The target is a DUF5675 domain-containing protein from a viral metagenome.

Target sequence: MNLVILNRYETSKFGTFSRLYTLSPNIFECFALELPWKGNQQNISCIPKDEYEVMFSYSPHFGRVYRVLNVPNRSNILIHSGNYGGDKSQGLISDTYGCILLGRKIGYLHNQKAILLSKFAISDFVKSLNEESFKLIINEVY

Starting nanobody, numbered sequentially along its chain: QVQLVESGGGLVQAGGSLRLSCAASGSISSDAVMGWYRQAPGKQRELVAAITGDGFINYADSVKGRFTLSRDNAKNTVYLQMNSLKPEDTAVYYCNVLRGGSYWGQGTQVTVSS

In silico complex, binder last:
């Protein structure tokens, strides 16, 4: 089974920031960004820490994209490009309704903490997995 | 610049045990991912076990319950305790460090005879 590890190391109103590692079939690392934890509520929370199967799939909006399967009470959880994962209830920008965003760097855009070089990170991530399915393990280290 | 030195390989009878060591020279951050991969002749290299800087350990299904990975941060060393060895564990075992790039050791041969 191909293996990807996502280690959440920081969470705030700006989102949940992680280090992501592809360990099989190829080796790759980048950062990830998700929404803050809000009890797995649809459209406003990151997904629960757990192990998930992830399959390569198609989205009308994003095209060829990875989809996280069997998330309790959630649908259409994707791994895709974007810059922001902020808490909209606090007036912050978000490019996600619970999906996982990838990037090569952490930085700031429009005075909001963000993930950068996202399209490059997604491209390299997909290549590292040969467009094959994998197991995603989400851990928290805070 | 990181250099990795594996040791502990050898010839062992099925059911036996070996302990592999990988010492990293140079500066590595405590958040580096360290692990073991193996490659048998004519096969693709495969993950055996890895430990994140935060201490999370993952094993390949084929070795779960038989192999134990541990890390000594003071010595920049990871250990792979391999118990209940089988002939299919025969391979060259490579240490890997993931820290802003991937670094590999030269490998150590493990041969399990029946």
């Amino acid at each position: 089974m191909n293996l990807v590890i996502l280690n959440r190391y920081e969470t705030s109103k700006f989102g949940t920031f992680s280090r992501l590692y592809t360990l099989s079939p190829n080796i790759f690392e980048c950062f990830a960004l998700e929404l803050p934890w809000k009890g797995n509520q649809q459209n406003i929370s990151c997904i629960p820490k757990d192990e998930y199967e992830v399959m390569f799939s198609y989205s009308p909006h994003f095209g060829r994209v990875y989809r996280v399967l069997n998330v309790p009470n959630r649908s259409n959880i994707l791994i895709h490009s974007g810059n922001y994962g902020g808490d909209k209830s606090q007036g912050l920008i978000s490019d996600t309704y619970g999906c996982i965003l990838l990037g090569r760097k952490i930085g700031y855009l429009h005075n909001q903490k963000a993930i950068l070089l996202s399209k490059f990170a997604i491209s390299d991530f997909v290549k590292s997995l040969n467009e094959e399915s994998f197991k995603l393990i989400i851990n928290e280290v805070y | 610049q990181v250099q990795l030195v594996e040791s502990g390989g050898g010839l062992v009878q099925a059911g036996g045990s070996l302990r592999l060591s990988c010492a990293a020279s140079g500066s590595i951050s405590s958040d580096a991912v360290m692990g073991w991969y193996r490659q048998a002749p004519g096969k693709q290299r495969e993950l055996v076990a890895a430990i994140t800087g935060d201490g999370f350990i993952n094993y390949a299904d084929s070795v779960k319950g038989r192999f134990t990975l541990s890390r000594d941060n003071a010595k920049n060393t990871v250990y792979l305790q391999m118990n209940s060895l089988k002939p299919e564990d025969t391979a060259v075992y490579y240490c890997n460090v993931l820290r802003g790039g991937s670094y590999w050791g030269q490998g150590t041969q493990v041969t399990v005879s029946s």

All structures and binding effects described here are computed predictions, not measurements.

The first variant makes two mutations in the nanobody, Phe56→Leu + Gly100→Arg. Phe56, in CDR2, rests against the target's Asn139 and Val141, while Gly100, in CDR3, makes a backbone hydrogen bond to target Glu29. Binding under this pair is predicted to be impaired. Leu56 only grazes the target, and Arg100 trades the hydrogen bond for a place beside target Arg19. Lost packing and repulsion between positive charges could both contribute.

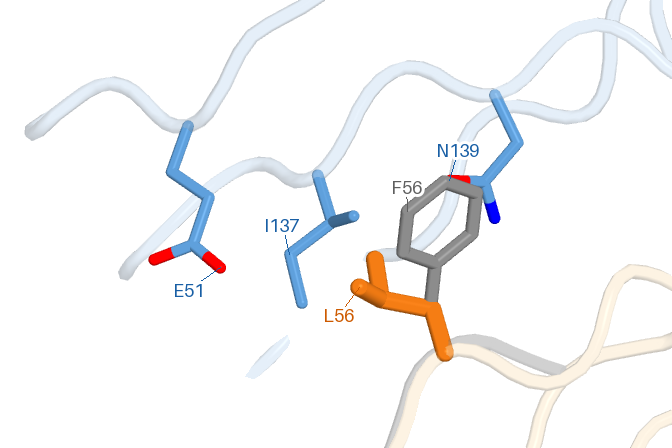
Phe56→Leu, with the old side chain in gray, the new one in orange, and target Glu51, Ile137 and Asn139 in blue. Each close-up shows one of several predicted models, with close polar atoms joined by dashes; the text goes by what most predictions agree on, which may be fewer bonds.

Phe56→Leu by itself separates the ring's contacts from the CDR3 change. This variant is classed as lowering predicted affinity. Leucine just brushes target Glu51, Ile137 and Asn139, suggesting that it cannot cover this surface as a broad aromatic ring does.

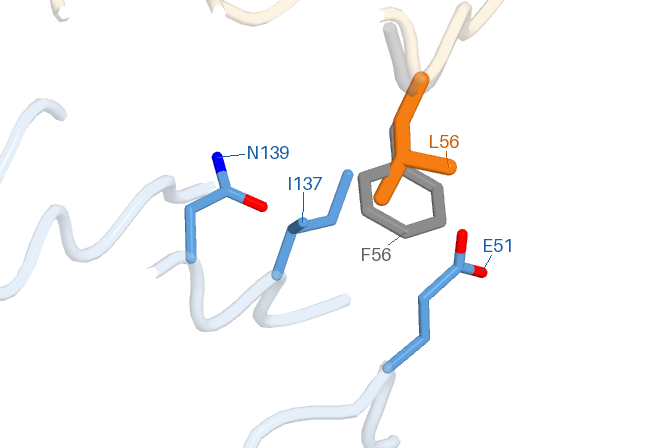
Phe56→Leu near target Glu51, Ile137 and Asn139.

Ala50→Trp + Asn58→Trp changes two CDR2 residues: Ala50 lightly touches target Leu23, and Asn58 lies against target Leu3. As modelled, the variant may well bind far less tightly than the starting design. Trp50 meets target Ile5 and Leu23, and Trp58 keeps the Leu3 contact, but the nanobody shifts and loses contacts with target Val141 and Glu29. Together, the rings are probably too bulky.

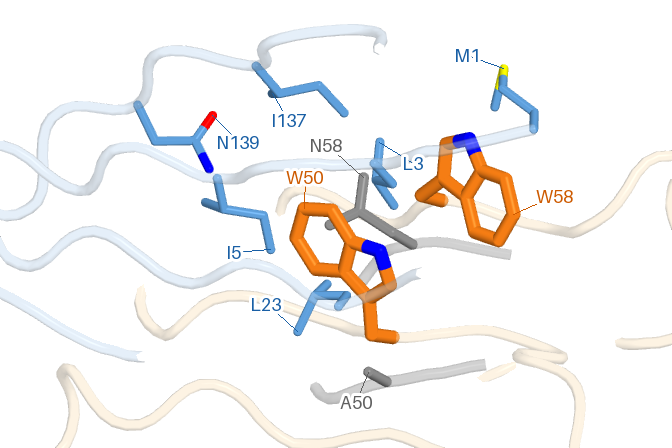
Ala50→Trp + Asn58→Trp with target Leu3, Ile5 and Leu23.

Arg99→Tyr replaces a CDR3 residue that only skims target Glu29. For this variant, the predicted strength of binding grows, making it the best design so far. Tyrosine makes equally little contact, so its own interactions don't explain the gain. Elsewhere, binder Thr52 gains a hydrogen bond to target Asn7, and binder Lys64 no longer sits near the like-charged target Lys135.

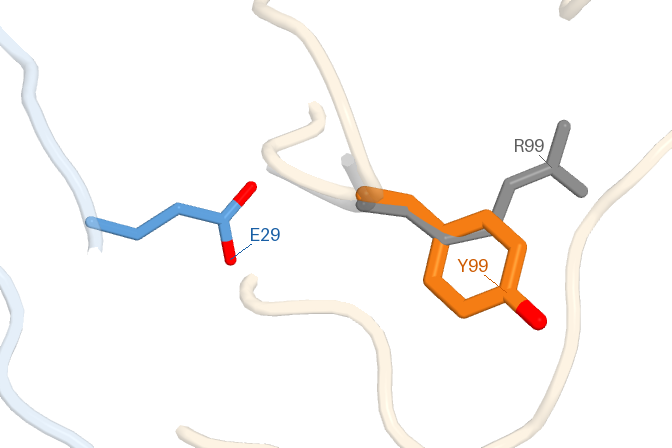
Arg99→Tyr beside target Glu29.

With Tyr99 carried forward, Ala50→Leu + Asp54→Phe alters the alanine near target Leu23 and a CDR2 aspartate resting on target Val141. Predicted binding is severely impaired. The nanobody cannot be placed reliably, so there are no new contacts to interpret. Crowding and the loss of a polar group are both possible causes.

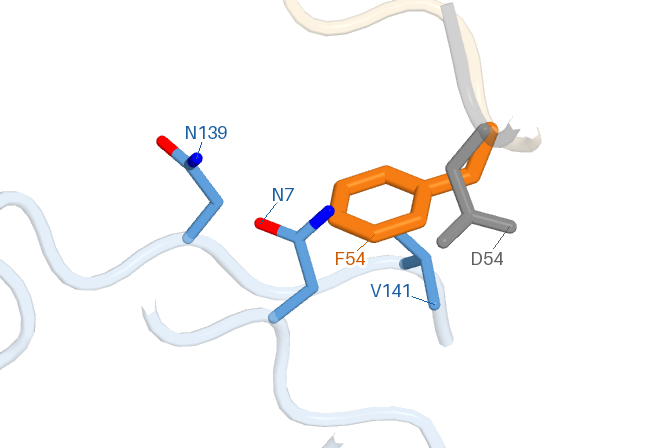
Asp54→Phe overlaid on the earlier design's pose, with target Asn7, Asn139 and Val141.

Val33→Leu + Asn58→Leu changes a CDR1 contact with target Tyr21 and the CDR2 contact with target Leu3. The variant is predicted to be roughly affinity-preserving and is not kept. Leu33 stays on Tyr21, while Leu58 reaches target Leu3, Ile5 and Ile137. Binder Asp31 gains a salt bridge to target Arg19, but Thr52 loses its hydrogen bond, so gains and losses may cancel.

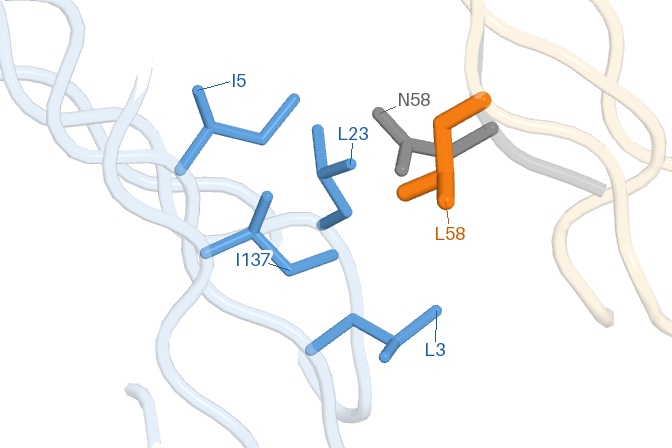
Asn58→Leu among target Leu3, Ile5, Leu23 and Ile137.

Asn58→Val + Leu98→Ile replaces the same asparagine and a CDR3 leucine lying against target Ile27 and Glu29. By prediction, this variant may well bind more tightly than the best design so far, and both mutations join Tyr99. Val58 now contacts target Ile5 as well as Leu3, Ile98 adds target Tyr21, and binder Asp54 gains a hydrogen bond to target Asn139. Both new side chains branch close to the backbone and may fit these hydrophobic strands more snugly, though neither can be credited separately.

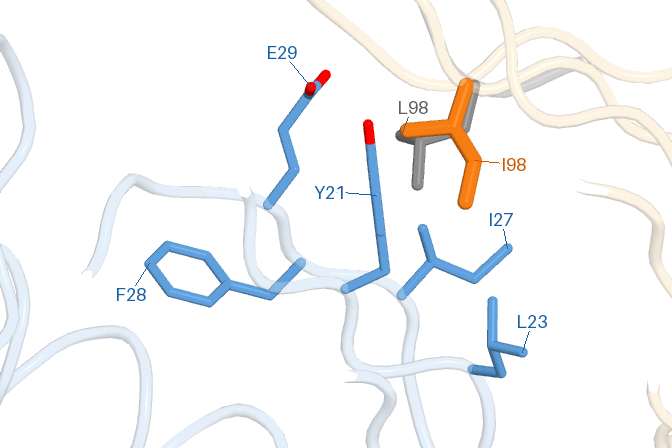
Leu98→Ile with target Tyr21, Ile27 and Glu29.

Ala50→Tyr + Phe56→Tyr changes the alanine beside target Leu23 and the ring that now covers target Ile5, Ile137 and Asn139. For this variant, the computed strength of binding shrinks sharply. Tyr50 presses on Leu23 and Tyr56 hydrogen-bonds to target Glu51, but binder Asp54 loses its bonds to target Asn7 and Asn139. Bulk at position 50 is again a suspect, although it always comes with another mutation.

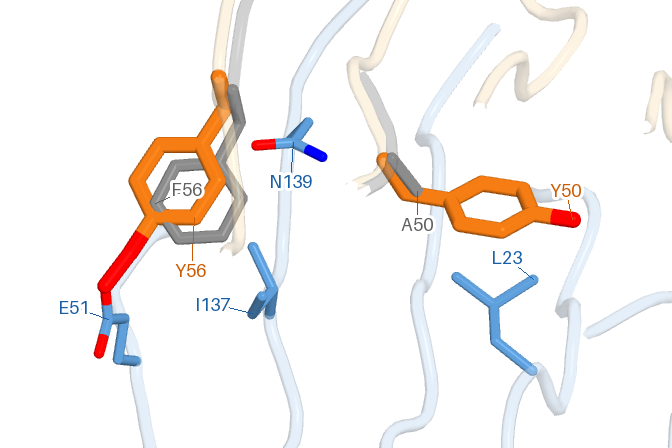
Ala50→Tyr + Phe56→Tyr with target Leu23, Glu51, Ile137 and Asn139.

Val58→Leu lengthens the side chain sitting on target Leu3 and Ile5. Binding is predicted to be greatly impaired. Leucine leaves both residues for target Met1, suggesting that valine fits this spot better. Leucine did reach them in the earlier Val33→Leu + Asn58→Leu variant, so its fit seems to depend on the surrounding sequence.

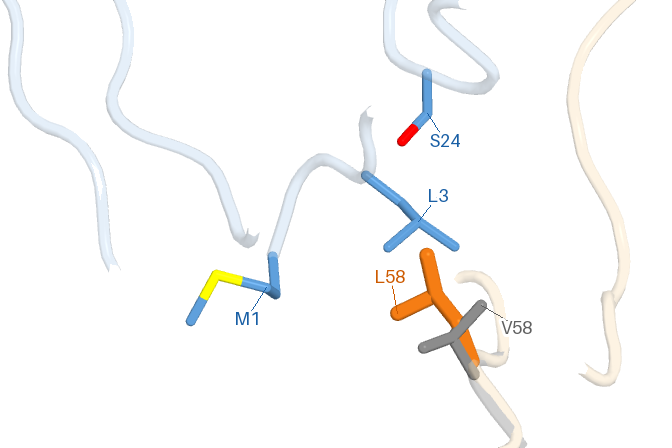
Val58→Leu near target Met1, Leu3 and Ser24.

Phe56→Ser + Asn96→Leu replaces the ring over target Ile5, Ile137 and Asn139, plus a CDR3 residue grazing target Ile27. The variant is rated strongly affinity-lowering in the predictions. Leu96 settles against Ile27, but Ser56 scarcely reaches Asn139, and binder Val58 slips off Ile5. The added hydrophobic contact apparently cannot make up for those losses.

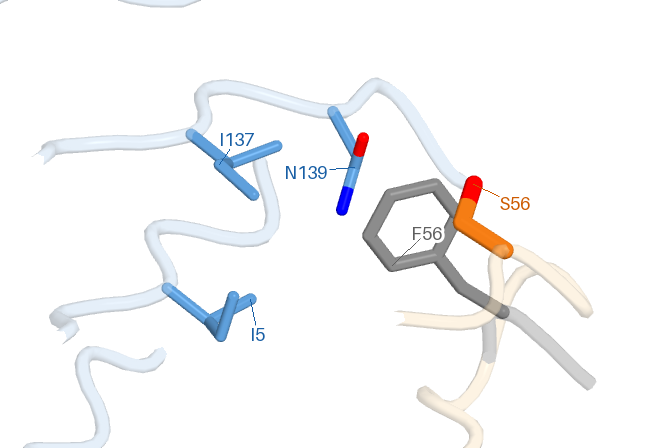
Phe56→Ser with target Ile5, Ile137 and Asn139.

Asp54→Ser changes the residue that hydrogen-bonds to target Asn7 and Asn139 and leans on Val141. Taken alone, this mutation may well leave predicted binding far weaker than in the best design so far. The nanobody adopts a different pose, with Ser54 bonding to target Glu51. A carboxylate can accept hydrogen bonds from both asparagines at once, which a short hydroxyl side chain probably cannot.

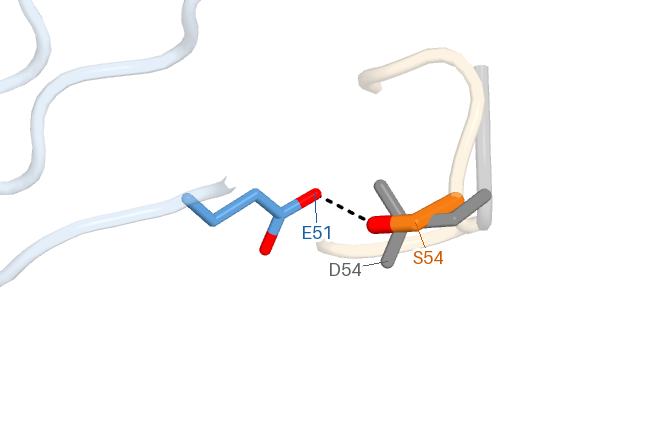
Asp54→Ser beside target Glu51.

Ser102→Arg alters a CDR3 residue in faint contact with target Ile27. For this variant, the modelled strength of binding drops steeply. Arg102 lies against target Tyr21 and hydrogen-bonds to the backbone of target Thr22, but the whole nanobody sits differently. The long, charged side chain may be incompatible with the previous arrangement.

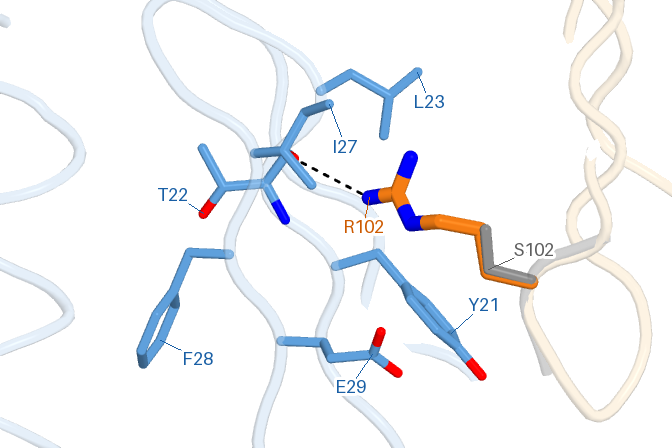
Ser102→Arg with target Tyr21, Thr22 and Ile27.

Phe56→Ser, now on its own, replaces the ring contacting target Ile5, Ile137 and Asn139. Binding under this mutation is expected to be badly impaired. Serine hydrogen-bonds to Asn139, but binder Asp54 loses its own bond to that residue, and binder Gly100 loses its bond to target Glu29. A small polar group seems a poor substitute for broad nonpolar packing.

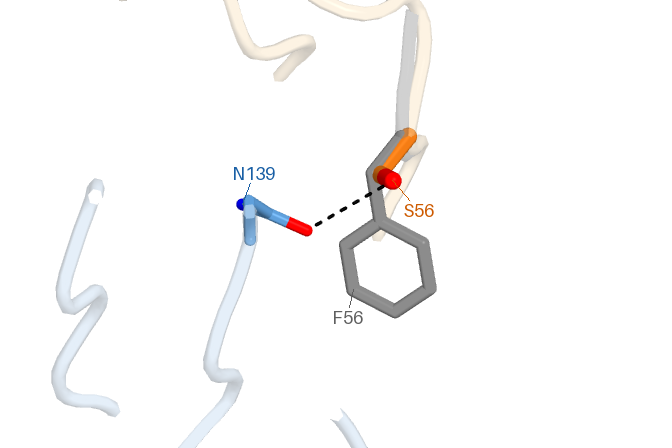
Phe56→Ser beside target Asn139.

Tyr99→Gly + Gly101→Pro changes two CDR3 residues that only brush target Glu29. The variant is predicted to be affinity-lowering. Gly99 remains at the fringe and Pro101 makes no lasting contact, while binder Phe56 loses touch with target Ile5. The local contacts explain little, but flexible glycine and rigid proline could reshape the loop.

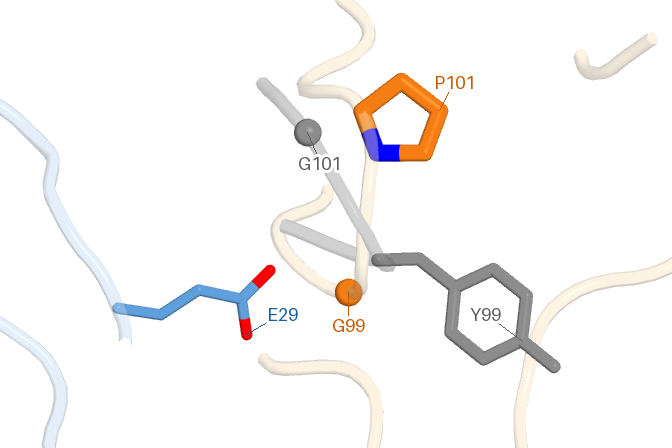
Tyr99→Gly + Gly101→Pro near target Glu29.

Asp54→Gly + Phe56→Ser replaces both the aspartate bridging target Asn7 and Asn139 and the nearby ring on target Ile5, Ile137 and Asn139. As computed, the variant may well bind far less tightly than the best design so far. Gly54 hardly reaches the target, and Ser56 hydrogen-bonds to Asn139. The serine mutation is already very costly alone, so glycine's share is unclear.

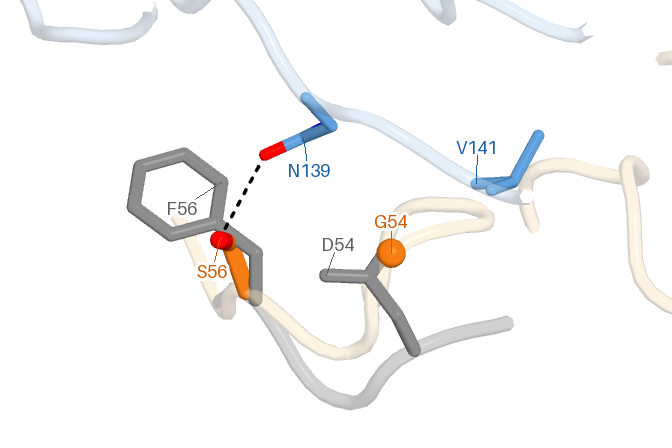
Asp54→Gly + Phe56→Ser with target Asn139 and Val141.

Asp31→Ser + Gly100→Tyr changes a CDR1 residue skimming target Tyr21 and the glycine whose backbone bonds to target Glu29. For this variant, the predicted strength of binding shrinks. The pose shifts: Ser31 reaches target Asn139 and Val141, and Tyr100 meets target Tyr9, Arg19 and Val141. These contacts apparently fail to repay the loss of binder Val33's packing on Tyr21 and of hydrogen bonds from binder Tyr37 and Asp54.

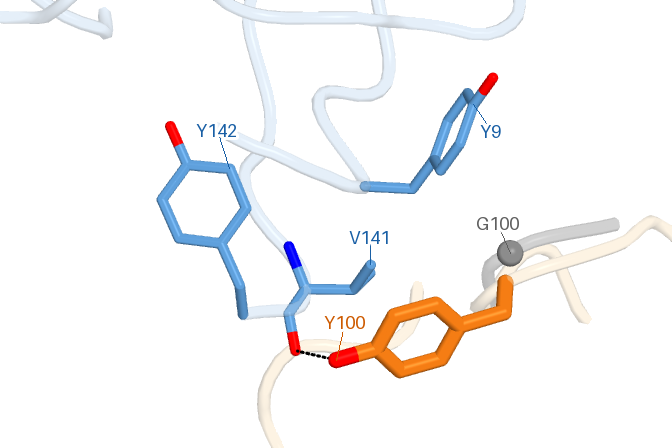
Gly100→Tyr with target Tyr9, Val141 and Tyr142.

Thr52→Glu alters a CDR2 residue in light contact with target Ile5 and Asn7. Modelled binding is heavily impaired. Glu52 lies against both and hydrogen-bonds to Asn7, while binder Asp54 loses its bond there. The glutamate may compete for that partner while also placing a charge against hydrophobic Ile5.

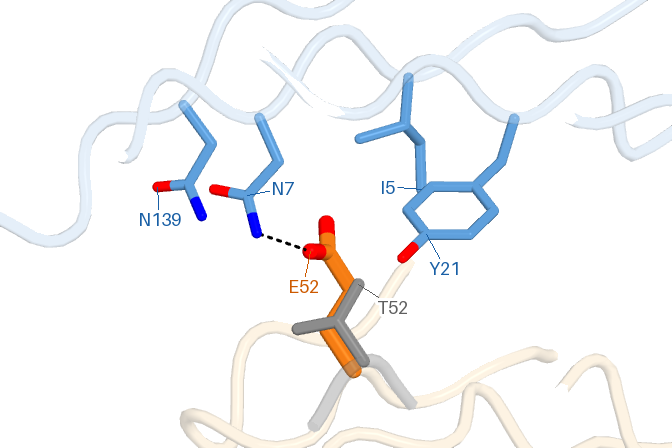
Thr52→Glu with target Ile5, Asn7, Tyr21 and Asn139.

The best design overall carries Asn58→Val + Leu98→Ile + Arg99→Tyr. It is predicted to bind far better than the starting nanobody, with a confidently modelled interface.

Final sequence: QVQLVESGGGLVQAGGSLRLSCAASGSISSDAVMGWYRQAPGKQRELVAAITGDGFIVYADSVKGRFTLSRDNAKNTVYLQMNSLKPEDTAVYYCNVIYGGSYWGQGTQVTVSS

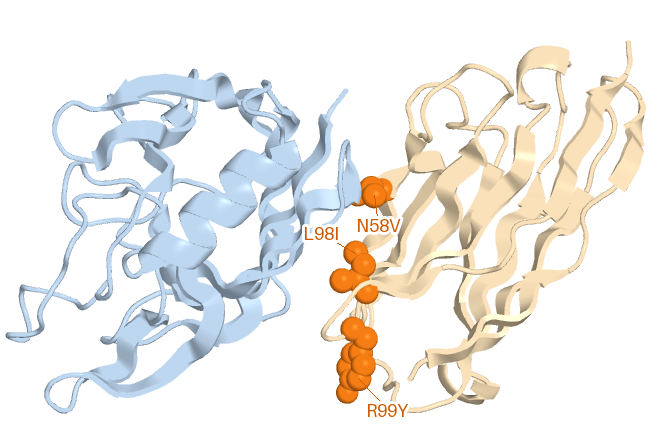
The final complex, with the target in pale blue, the nanobody in pale orange, and Val58, Ile98 and Tyr99 as orange spheres.

Against this target, the predictions favor closely fitted hydrophobic side chains next to a polar anchor. In CDR2, that means aspartate at 54 to bridge target Asn7 and Asn139, phenylalanine at 56 to cover target Ile5, Ile137 and Asn139, and compact valine at 58 on target Leu3 and Ile5. In CDR3, they favor isoleucine at 98 (tested alongside Val58) against target Tyr21, Ile27 and Glu29, glycine at 100 for its backbone hydrogen bond, and tyrosine at 99 for reasons the contacts leave open. Binder Val33, Tyr37, Leu47 and Trp104 complete the interface around target Tyr21, Leu23 and Ile27.

The predictions discourage shrinking binder residues 54 or 56, lengthening Val58, and placing glutamate at 52 or arginine at 102. On the weaker evidence of paired mutations, they also discourage bulk at 50 and 100. A new contact tends not to help when it displaces the ones already holding the nanobody in place.